# Fitting a nanobody to a calcineurin-like phosphoesterase

A methionine sits among charged helical side chains, near loops bearing arginine and tyrosine, on a calcineurin-like phosphoesterase domain-containing protein from Bacillota. This surface is the target for a series of nanobody (VHH) variants. Every structure and outcome here is a prediction, with no affinity measurement behind it.

The target, possibly one domain of the full protein: MNIFAIGDLHLSFANPKPMDVFGDNWSDHPEKIRAAWESAVAPEDLVLIPGDISWAMYLEEAKQDLDYVASLPGTKVMIRGNHDYWWASVSKVRKALHPSIHVLQNDAITIGDVTIAGARGWDCPGGYMFDEHDRKVYEREVLRLQMSLDAAMKQKAKHLYVMLHYPPTNEKHQSSGFLEVLAQYPVDKVIYGHLHGKEGHRHALEGVHHGIEFHLTACDYLEFAPLKLT

The starting nanobody: DVQLVESGGGLVQPGGSLRLSCAASGFTFDIEIMGWFRQAPGKEREFIGAINLDTGSAFYAVSVKGRFTISRDNSKNTLYLQMNSLRPEDTAVYYCAAQEQEDDEGNFNDYWGQGTLVTVSS

Here is the predicted structure of the unmutated complex.
């Protein structure tokens, strides 16, 4: 079983929203993603999707986008991103999913010898326009990450991978509550998304830091092909 | 309307045990996390622990891990905090809290009880 990652799919089949406002490379991105995914991913493989799956406002609207994801090879594990407005209660989302798609919220799942934990995350302190609402959500998301990791530790897999939608640091790569939590657990890899375009990508945290391997996996950063982690 | 009412606080000797209860009423299916916080005089509010109502899994702050246990009685809509090996520094007002699932803009409501005083002293 190989493990891949790709996030920020930003699907909108029911109510199309043009992504080319972020760059011409987004033209036909669902077809680019499918072609690369079908070429690289086998049916027994695992694909991690760290948020921003669909622009849909409601779960009913998201069904076409979720059917697209279900039609792709492999087992999928997803978390909520900040633009997944369709993401209702986690129990309602789970009832709507094809069996090949799993979601995480305040919990963890083991597939093969890997446990996957995750949280949406949020903007870290020290950024421009960080306000009291951001602090409230940030503090909540740090606790949710810890809750997910504690659930993961009750599962006896050899490897621990973490999904975050937001970067675990600010753009200066300063310490954060997310990094502090991650350091308390035997985390092998952290994958995340959210950062788009040349300016966003310039600040990506990449490589090994304190024994943890970090990857930005936003689909535009990956040139619309799943990143192989194994 | 969600209401949270704590009980079981009081005076206890160091090394002793105490069980706090949080009775929830007006509860909606939108509540996904419940937990406990405490505030000692002149200090900031401190997170103690929380339980995921969907999975039943609990997690704890480092300061209380191994000494405190959160449990829930689904039939009574009651959250418990079992506190063992109590120390004078555990003296605080203890608050039960519940969090709604976020809306599509990241907004959520918090619900808080009025608190119950725990005093650990000889």
């Amino acid at each position: 079983m190989n493990i891949f990652a790709i996030g920020d799919l930003h699907l909108s089949f029911a109510n199309p929203k043009p992504m080319d406002v972020f760059g011409d490379n987004w033209s036909d991105h669902p077809e680019k993603i499918r072609a690369a995914w079908e070429s690289a991913v086998a049916p027994e493989d695992l694909v991690l999707i760290p948020g921003d799956i669909s622009w849909a406002m409601y779960l009913e609207e998201a069904k076409q986008d979720l059917d697209y994801v279900a039609s792709l090879p492999g087992t999928k594990v997803m978390i909520r991103g900040n633009h997944d407005y369709w993401w209702a209660s986690v129990s309602k989302v789970r009832k709507a999913l094809h069996p090949s798609i799993h979601v995480l919220q305040n919990d963890a799942i083991t597939i093969g010898d890997v446990t996957i934990a995750g949280a949406r995350g949020w903007d870290c302190p020290g950024g421009y326009m960080f306000d009291e609402h951001d602090r409230k959500v940030y503090e909540r998301e740090v606790l949710r990450l810890q809750m997910s990791l504690d659930a993961a530790m009750k599962q006896k897999a050899k490897h621990l991978y973490v999904m975050l939608h937001y970067p675990p640091t600010n753009e200066k790569h300063q310490s954060s509550g997310f990094l502090e939590v991650l350091a308390q657990y035997p985390v092998d890899k952290v994958i995340y998304g959210h950062l788009h375009g040349k300016e966003g990508h310039r600040h990506a945290l990449e490589g090994v830091h304190h024994g943890i391997e970090f990857h930005l996996t936003a689909c535009d950063y990956l040139e619309f092909a799943p990143l192989k982690l194994t | 309307d969600v209401q949270l009412v704590e009980s079981g606080g009081g005076l206890v000797q160091p090394g002793g045990s105490l069980r706090l209860s949080c009775a929830a009423s007006g509860f909606t299916f939108d509540i996904e996390i419940m937990g406990w916080f405490r505030q000692a005089p002149g200090k900031e509010r401190e997170f103690i622990g929380a339980i995921n109502l969907d999975t039943g899994s609990a997690f704890y702050a480092v300061s209380v891990k191994g000494r405190f246990t959160i449990s829930r009685d689904n039939s009574k809509n009651t959250l418990y905090l079992q506190m063992n090996s109590l120390r004078p520094e555990d003296t605080a007002v203890y608050y039960c809290a519940a969090q709604e699932q976020e809306d599509d803009e990241g907004n959520f409501n918090d619900y808080w009880g009025q608190g119950t005083l725990v005093t650990v002293s000889s």

Numbering runs sequentially along each chain rather than by an antibody scheme. Each variant is made from, and compared with, the incumbent, the best design so far.

## The middle of CDR3

E105P, in the binder's third hypervariable loop (CDR3), is disfavored by the calculation. Neither the start nor this variant can be placed reliably on the target, so contacts cannot explain the difference. The start remains the incumbent.

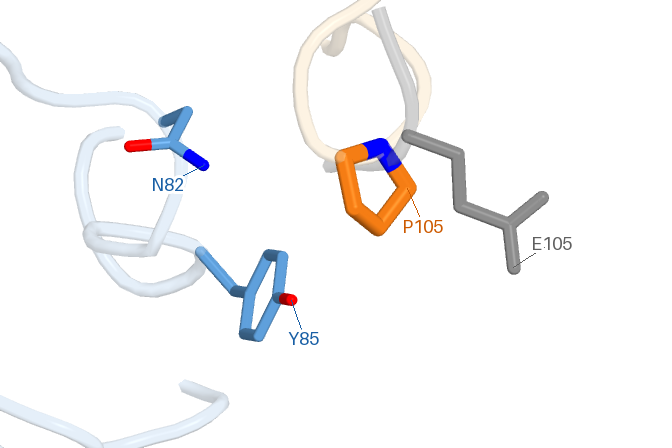
E105P near target N82 and Y85, with the old side chain gray, the new one orange and target residues blue. In every panel, a dashed line is a polar contact in that particular model; a bond that most other predictions lack is treated as absent in the text.

D104I/E105P outperforms the start in silico by a wide margin and becomes the incumbent. The binder now has a defined pose, with I104 against target Y85 and P105 against target R80, N82 and Y85. Nonpolar side chains plausibly suit the tyrosine ring better than two carboxylates do. Proline alone is not enough, so the isoleucine matters, perhaps only in partnership with it.

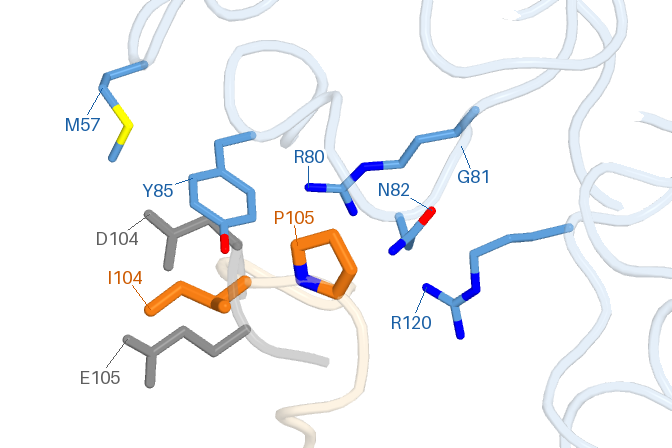
D104I/E105P with target residues including R80, N82 and Y85.

P105D is far inferior by the score. The aspartate finds no lasting partner where proline meets three target residues. Binder T55 gains contact with target D107, but the backbone hydrogen bonds from binder E102 and D103 to target R80 disappear, as does the bond from binder S57 to target K154. Proline's ring may both supply packing and hold the neighboring backbone in place.

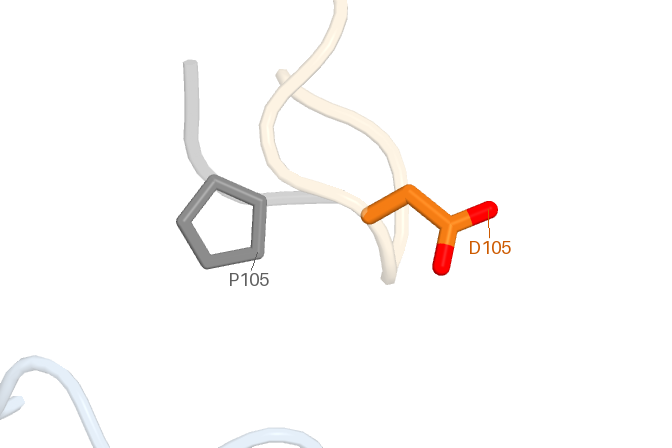
P105D, with the old binder laid onto the new pose and no target residue near enough to draw.

## CDR1 and CDR3 side by side

The calculation strongly disfavors I33A/Q101E/G106N, and no dependable pose emerges. In the incumbent, I33 of CDR1 rests on target N106 and M147, Q101 lies against target S89, and the G106 backbone hydrogen-bonds to target H133. Lost bulk, added charge or reduced backbone freedom could each be responsible.

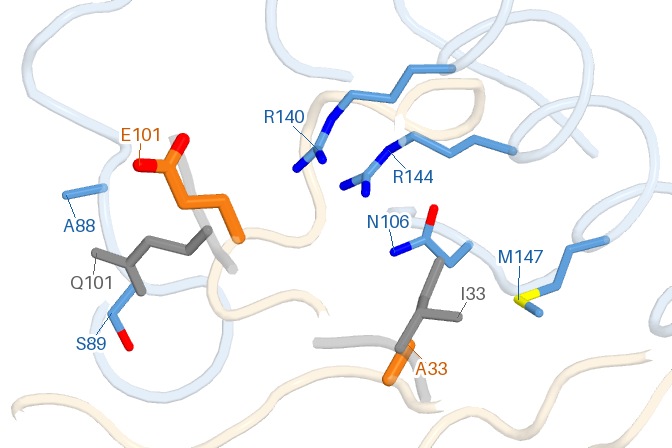
Q101E and I33A laid onto the earlier design's pose, with target residues including S89, N106 and M147.

D30E/D103I/I104V is superior by the score, and all three mutations carry forward. Binder D30 only grazes target S89, whereas the longer E30 hydrogen-bonds to it. Binder position 103 keeps its backbone bond to target R80, and V104 still covers target Y85. Elsewhere, binder A50 meets target M147, while target K136 gains a hydrogen bond from the binder's F108 backbone and a salt bridge from its D110. Glutamate's reach may help, but no mutation can be credited separately.

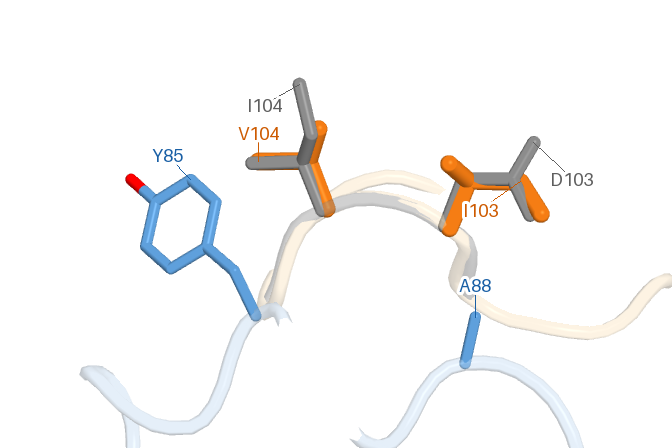
D103I and I104V beside target Y85 and A88.

E32D is favored by the calculation and joins the incumbent. In CDR1, E32 hydrogen-bonds to target N106 and forms salt bridges with target R140 and R144. The shorter aspartate gives up R140, keeps the other two and adds a hydrogen bond to target Q105. Binder I33 gains packing against target N106 and R144, and binder Q99 bonds to R144, although both new links to target K136 go. A shorter acid seems to let this region sit more snugly.

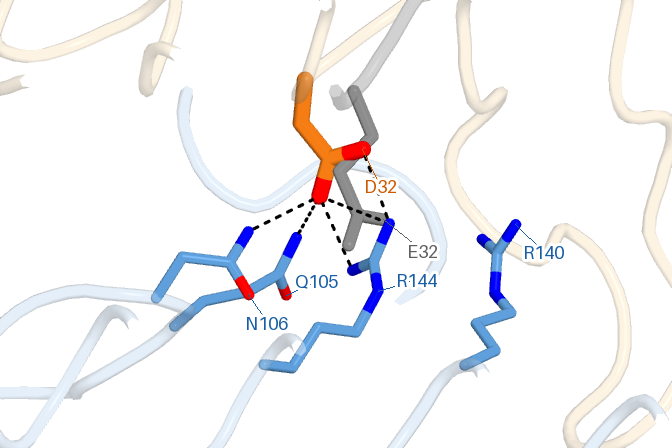
E32D among target Q105, N106, R140 and R144.

D32Q/E100Y/P105Q underperforms heavily in silico, leaving the binder's placement uncertain. It removes the charge that pairs with target R144 and the proline that rests on target Y85. It also puts a bulky ring at binder position 100, whose backbone bonds to target R140 in the incumbent. These effects cannot be separated.

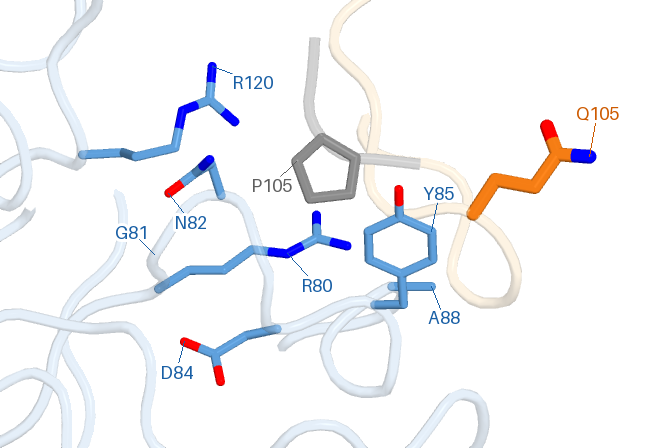
P105Q laid onto the earlier design's pose, with target residues including R80, N82 and Y85.

By the score, P105G is inferior. Glycine merely brushes target Y85, giving up proline's packing on target R80 and N82. Binder F59 picks up target L143, but binder E102 loses its salt bridge to target R140 and binder G106 its bond to target H133. Again, proline appears to provide both contact surface and loop shape.

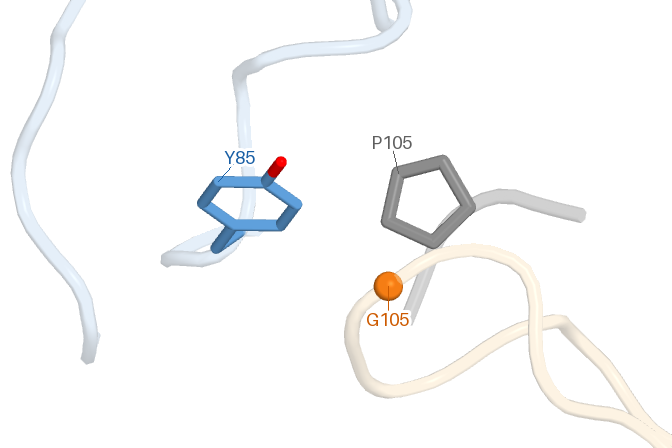
P105G near target Y85, with the old binder laid onto the new pose.

## Around the target's M147

I33Q/I51L/G106Y is strongly disfavored by the calculation, with no trustworthy pose to inspect. In the incumbent, I33 lies against target N106, R144 and M147, I51 of CDR2 only skims M147, and G106 bonds to target H133 through its backbone. A polar amide at 33 or a large ring at 106 could be disruptive, though the leucine cannot be cleared.

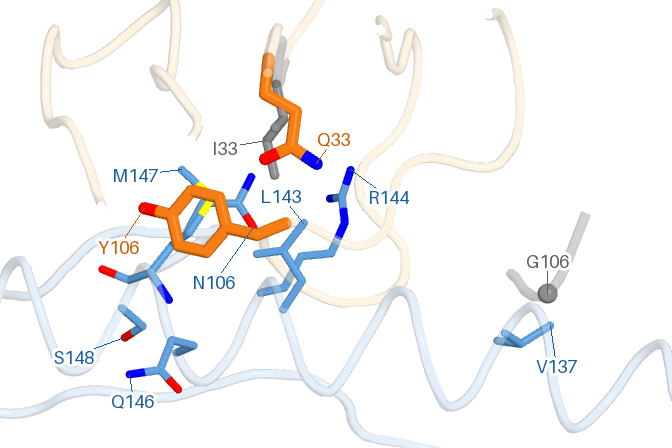
I33Q and G106Y laid onto the earlier design's pose, with target residues including N106, V137, R144 and M147.

With D32E/I33F, the design is far inferior by the score. Glutamate recovers target R140 at the expense of target Q105, and phenylalanine trades target N106 for L143 while keeping R144 and M147. Binder N52, F59 and E102 gain contacts, but binder A50 leaves target M147, and binder S57 and A58 lose their hydrogen bonds to target K154. Returning to glutamate undoes an earlier gain, and the larger ring may add to the cost by displacing CDR2.

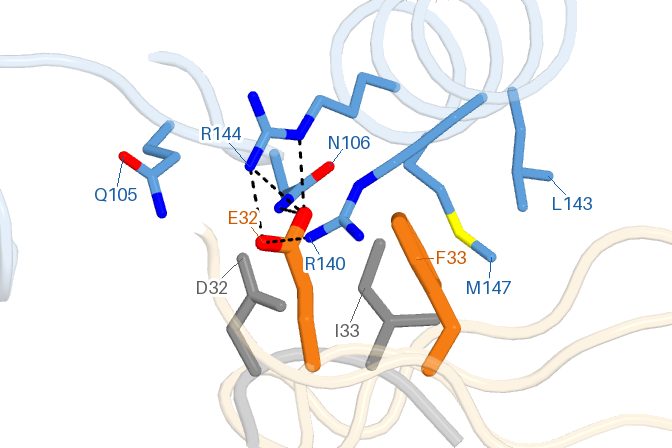
D32E/I33F with target Q105, N106, R140, L143, R144 and M147.

## CDR2 and the CDR3 backbone

In silico, D54I/I103T underperforms by a large margin. Binder D54 has no consistent partner, whereas I54 leans on target N106 and D107. Binder T103 keeps the backbone bond to target R80, and binder N52 and T55 gain packing. However, binder D32 swaps target Q105 and R144 for R140, and binder I33 loses target N106. The new contacts may come at CDR1's expense, though either mutation could be the cause.

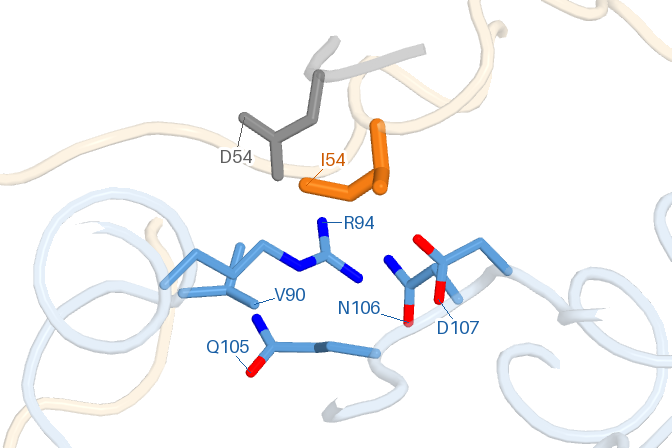
D54I with target residues including Q105, N106 and D107.

The calculation disfavors S57D/G106I. Binder S57 hydrogen-bonds to target K154, but aspartate, despite its complementary charge, makes only glancing contact with that lysine and with target M147 and A151. Binder I106 presses on target W122 and H133 in place of glycine's backbone bond, and binder Q101 gains target S89. Meanwhile, binder E102, I103 and V104 lose links to target R140, R80 and Y85 respectively, suggesting that CDR3 shifts.

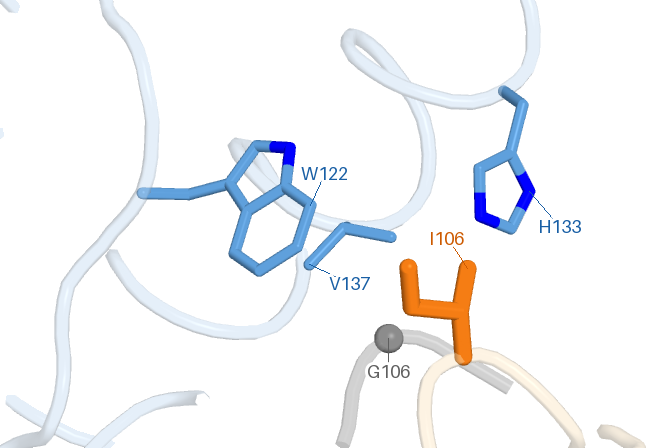
G106I beside target W122, H133 and V137.

S57A/P105T is greatly inferior by the score. Alanine lacks the hydroxyl that bonds to target K154 and scarcely reaches target M147, while threonine keeps none of proline's packing. Binder E102 loses its salt bridge to target R140, and binder I103 its backbone bond to target R80. This resembles the other proline replacements, although losing the serine may contribute.

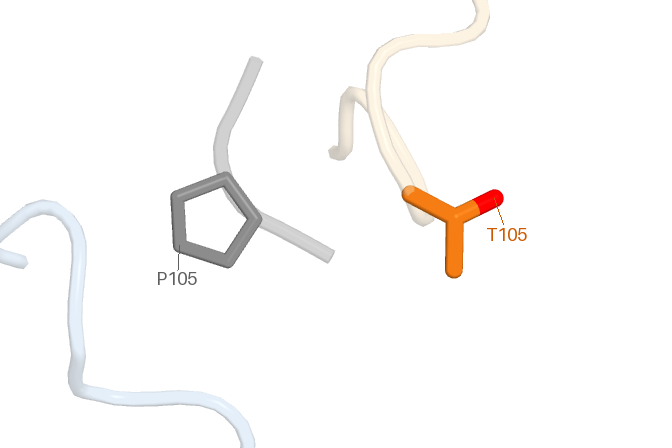
P105T, with the old binder laid onto the new pose and no target residue within drawing range.

A50W, in CDR2, sharply underperforms the incumbent in silico. Tryptophan contacts target M147 just as alanine does, while binder I33 loses its packing on target R144. Crowding is a reasonable guess, but that small contact change hardly explains so large a drop.

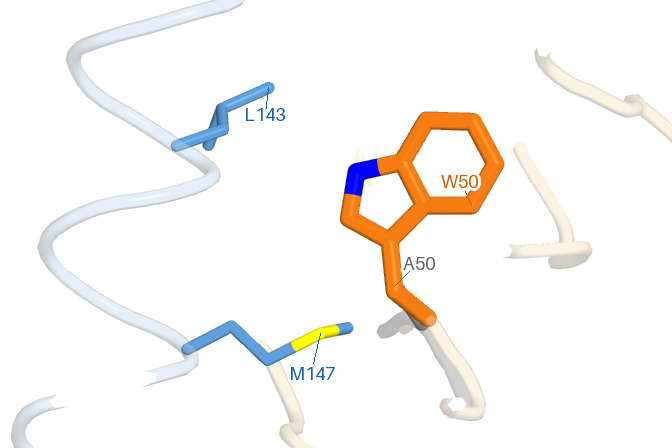
A50W next to target L143 and M147.

## The whole interface

The best design is the incumbent established by E32D. It carries D30E/E32D/D103I/D104V/E105P, is far superior to the start by the score, and has a confidently predicted interface.

Its sequence: DVQLVESGGGLVQPGGSLRLSCAASGFTFEIDIMGWFRQAPGKEREFIGAINLDTGSAFYAVSVKGRFTISRDNSKNTLYLQMNSLRPEDTAVYYCAAQEQEIVPGNFNDYWGQGTLVTVSS

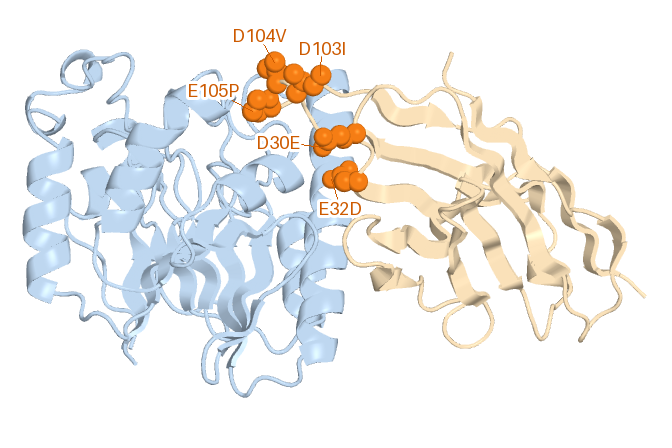
The final complex, with the target pale blue, the binder pale orange and side chains that differ from the start as orange spheres.

Against the target loop holding R80, N82 and Y85, the predictions favor proline at binder position 105 beside a branched nonpolar residue at 104. Backbone bonds from binder 102 and 103 to target R80, and from binder G106 to target H133, flank that pair. Acids answer the target's arginines: binder E102 pairs with R120 and R140 despite nearby target E141, binder D110 with R140, and binder D32 with R144. At 32, aspartate is preferred to glutamate.

Around target M147, the favored binder has modest side chains, isoleucine at 33 and alanine at 50, with serine at 57 bonding to target K154. The predictions argue against replacing P105 or putting tryptophan at 50. More tentatively, since these mutations come only in combinations, they also discourage enlarging G106 or changing I33 or S57.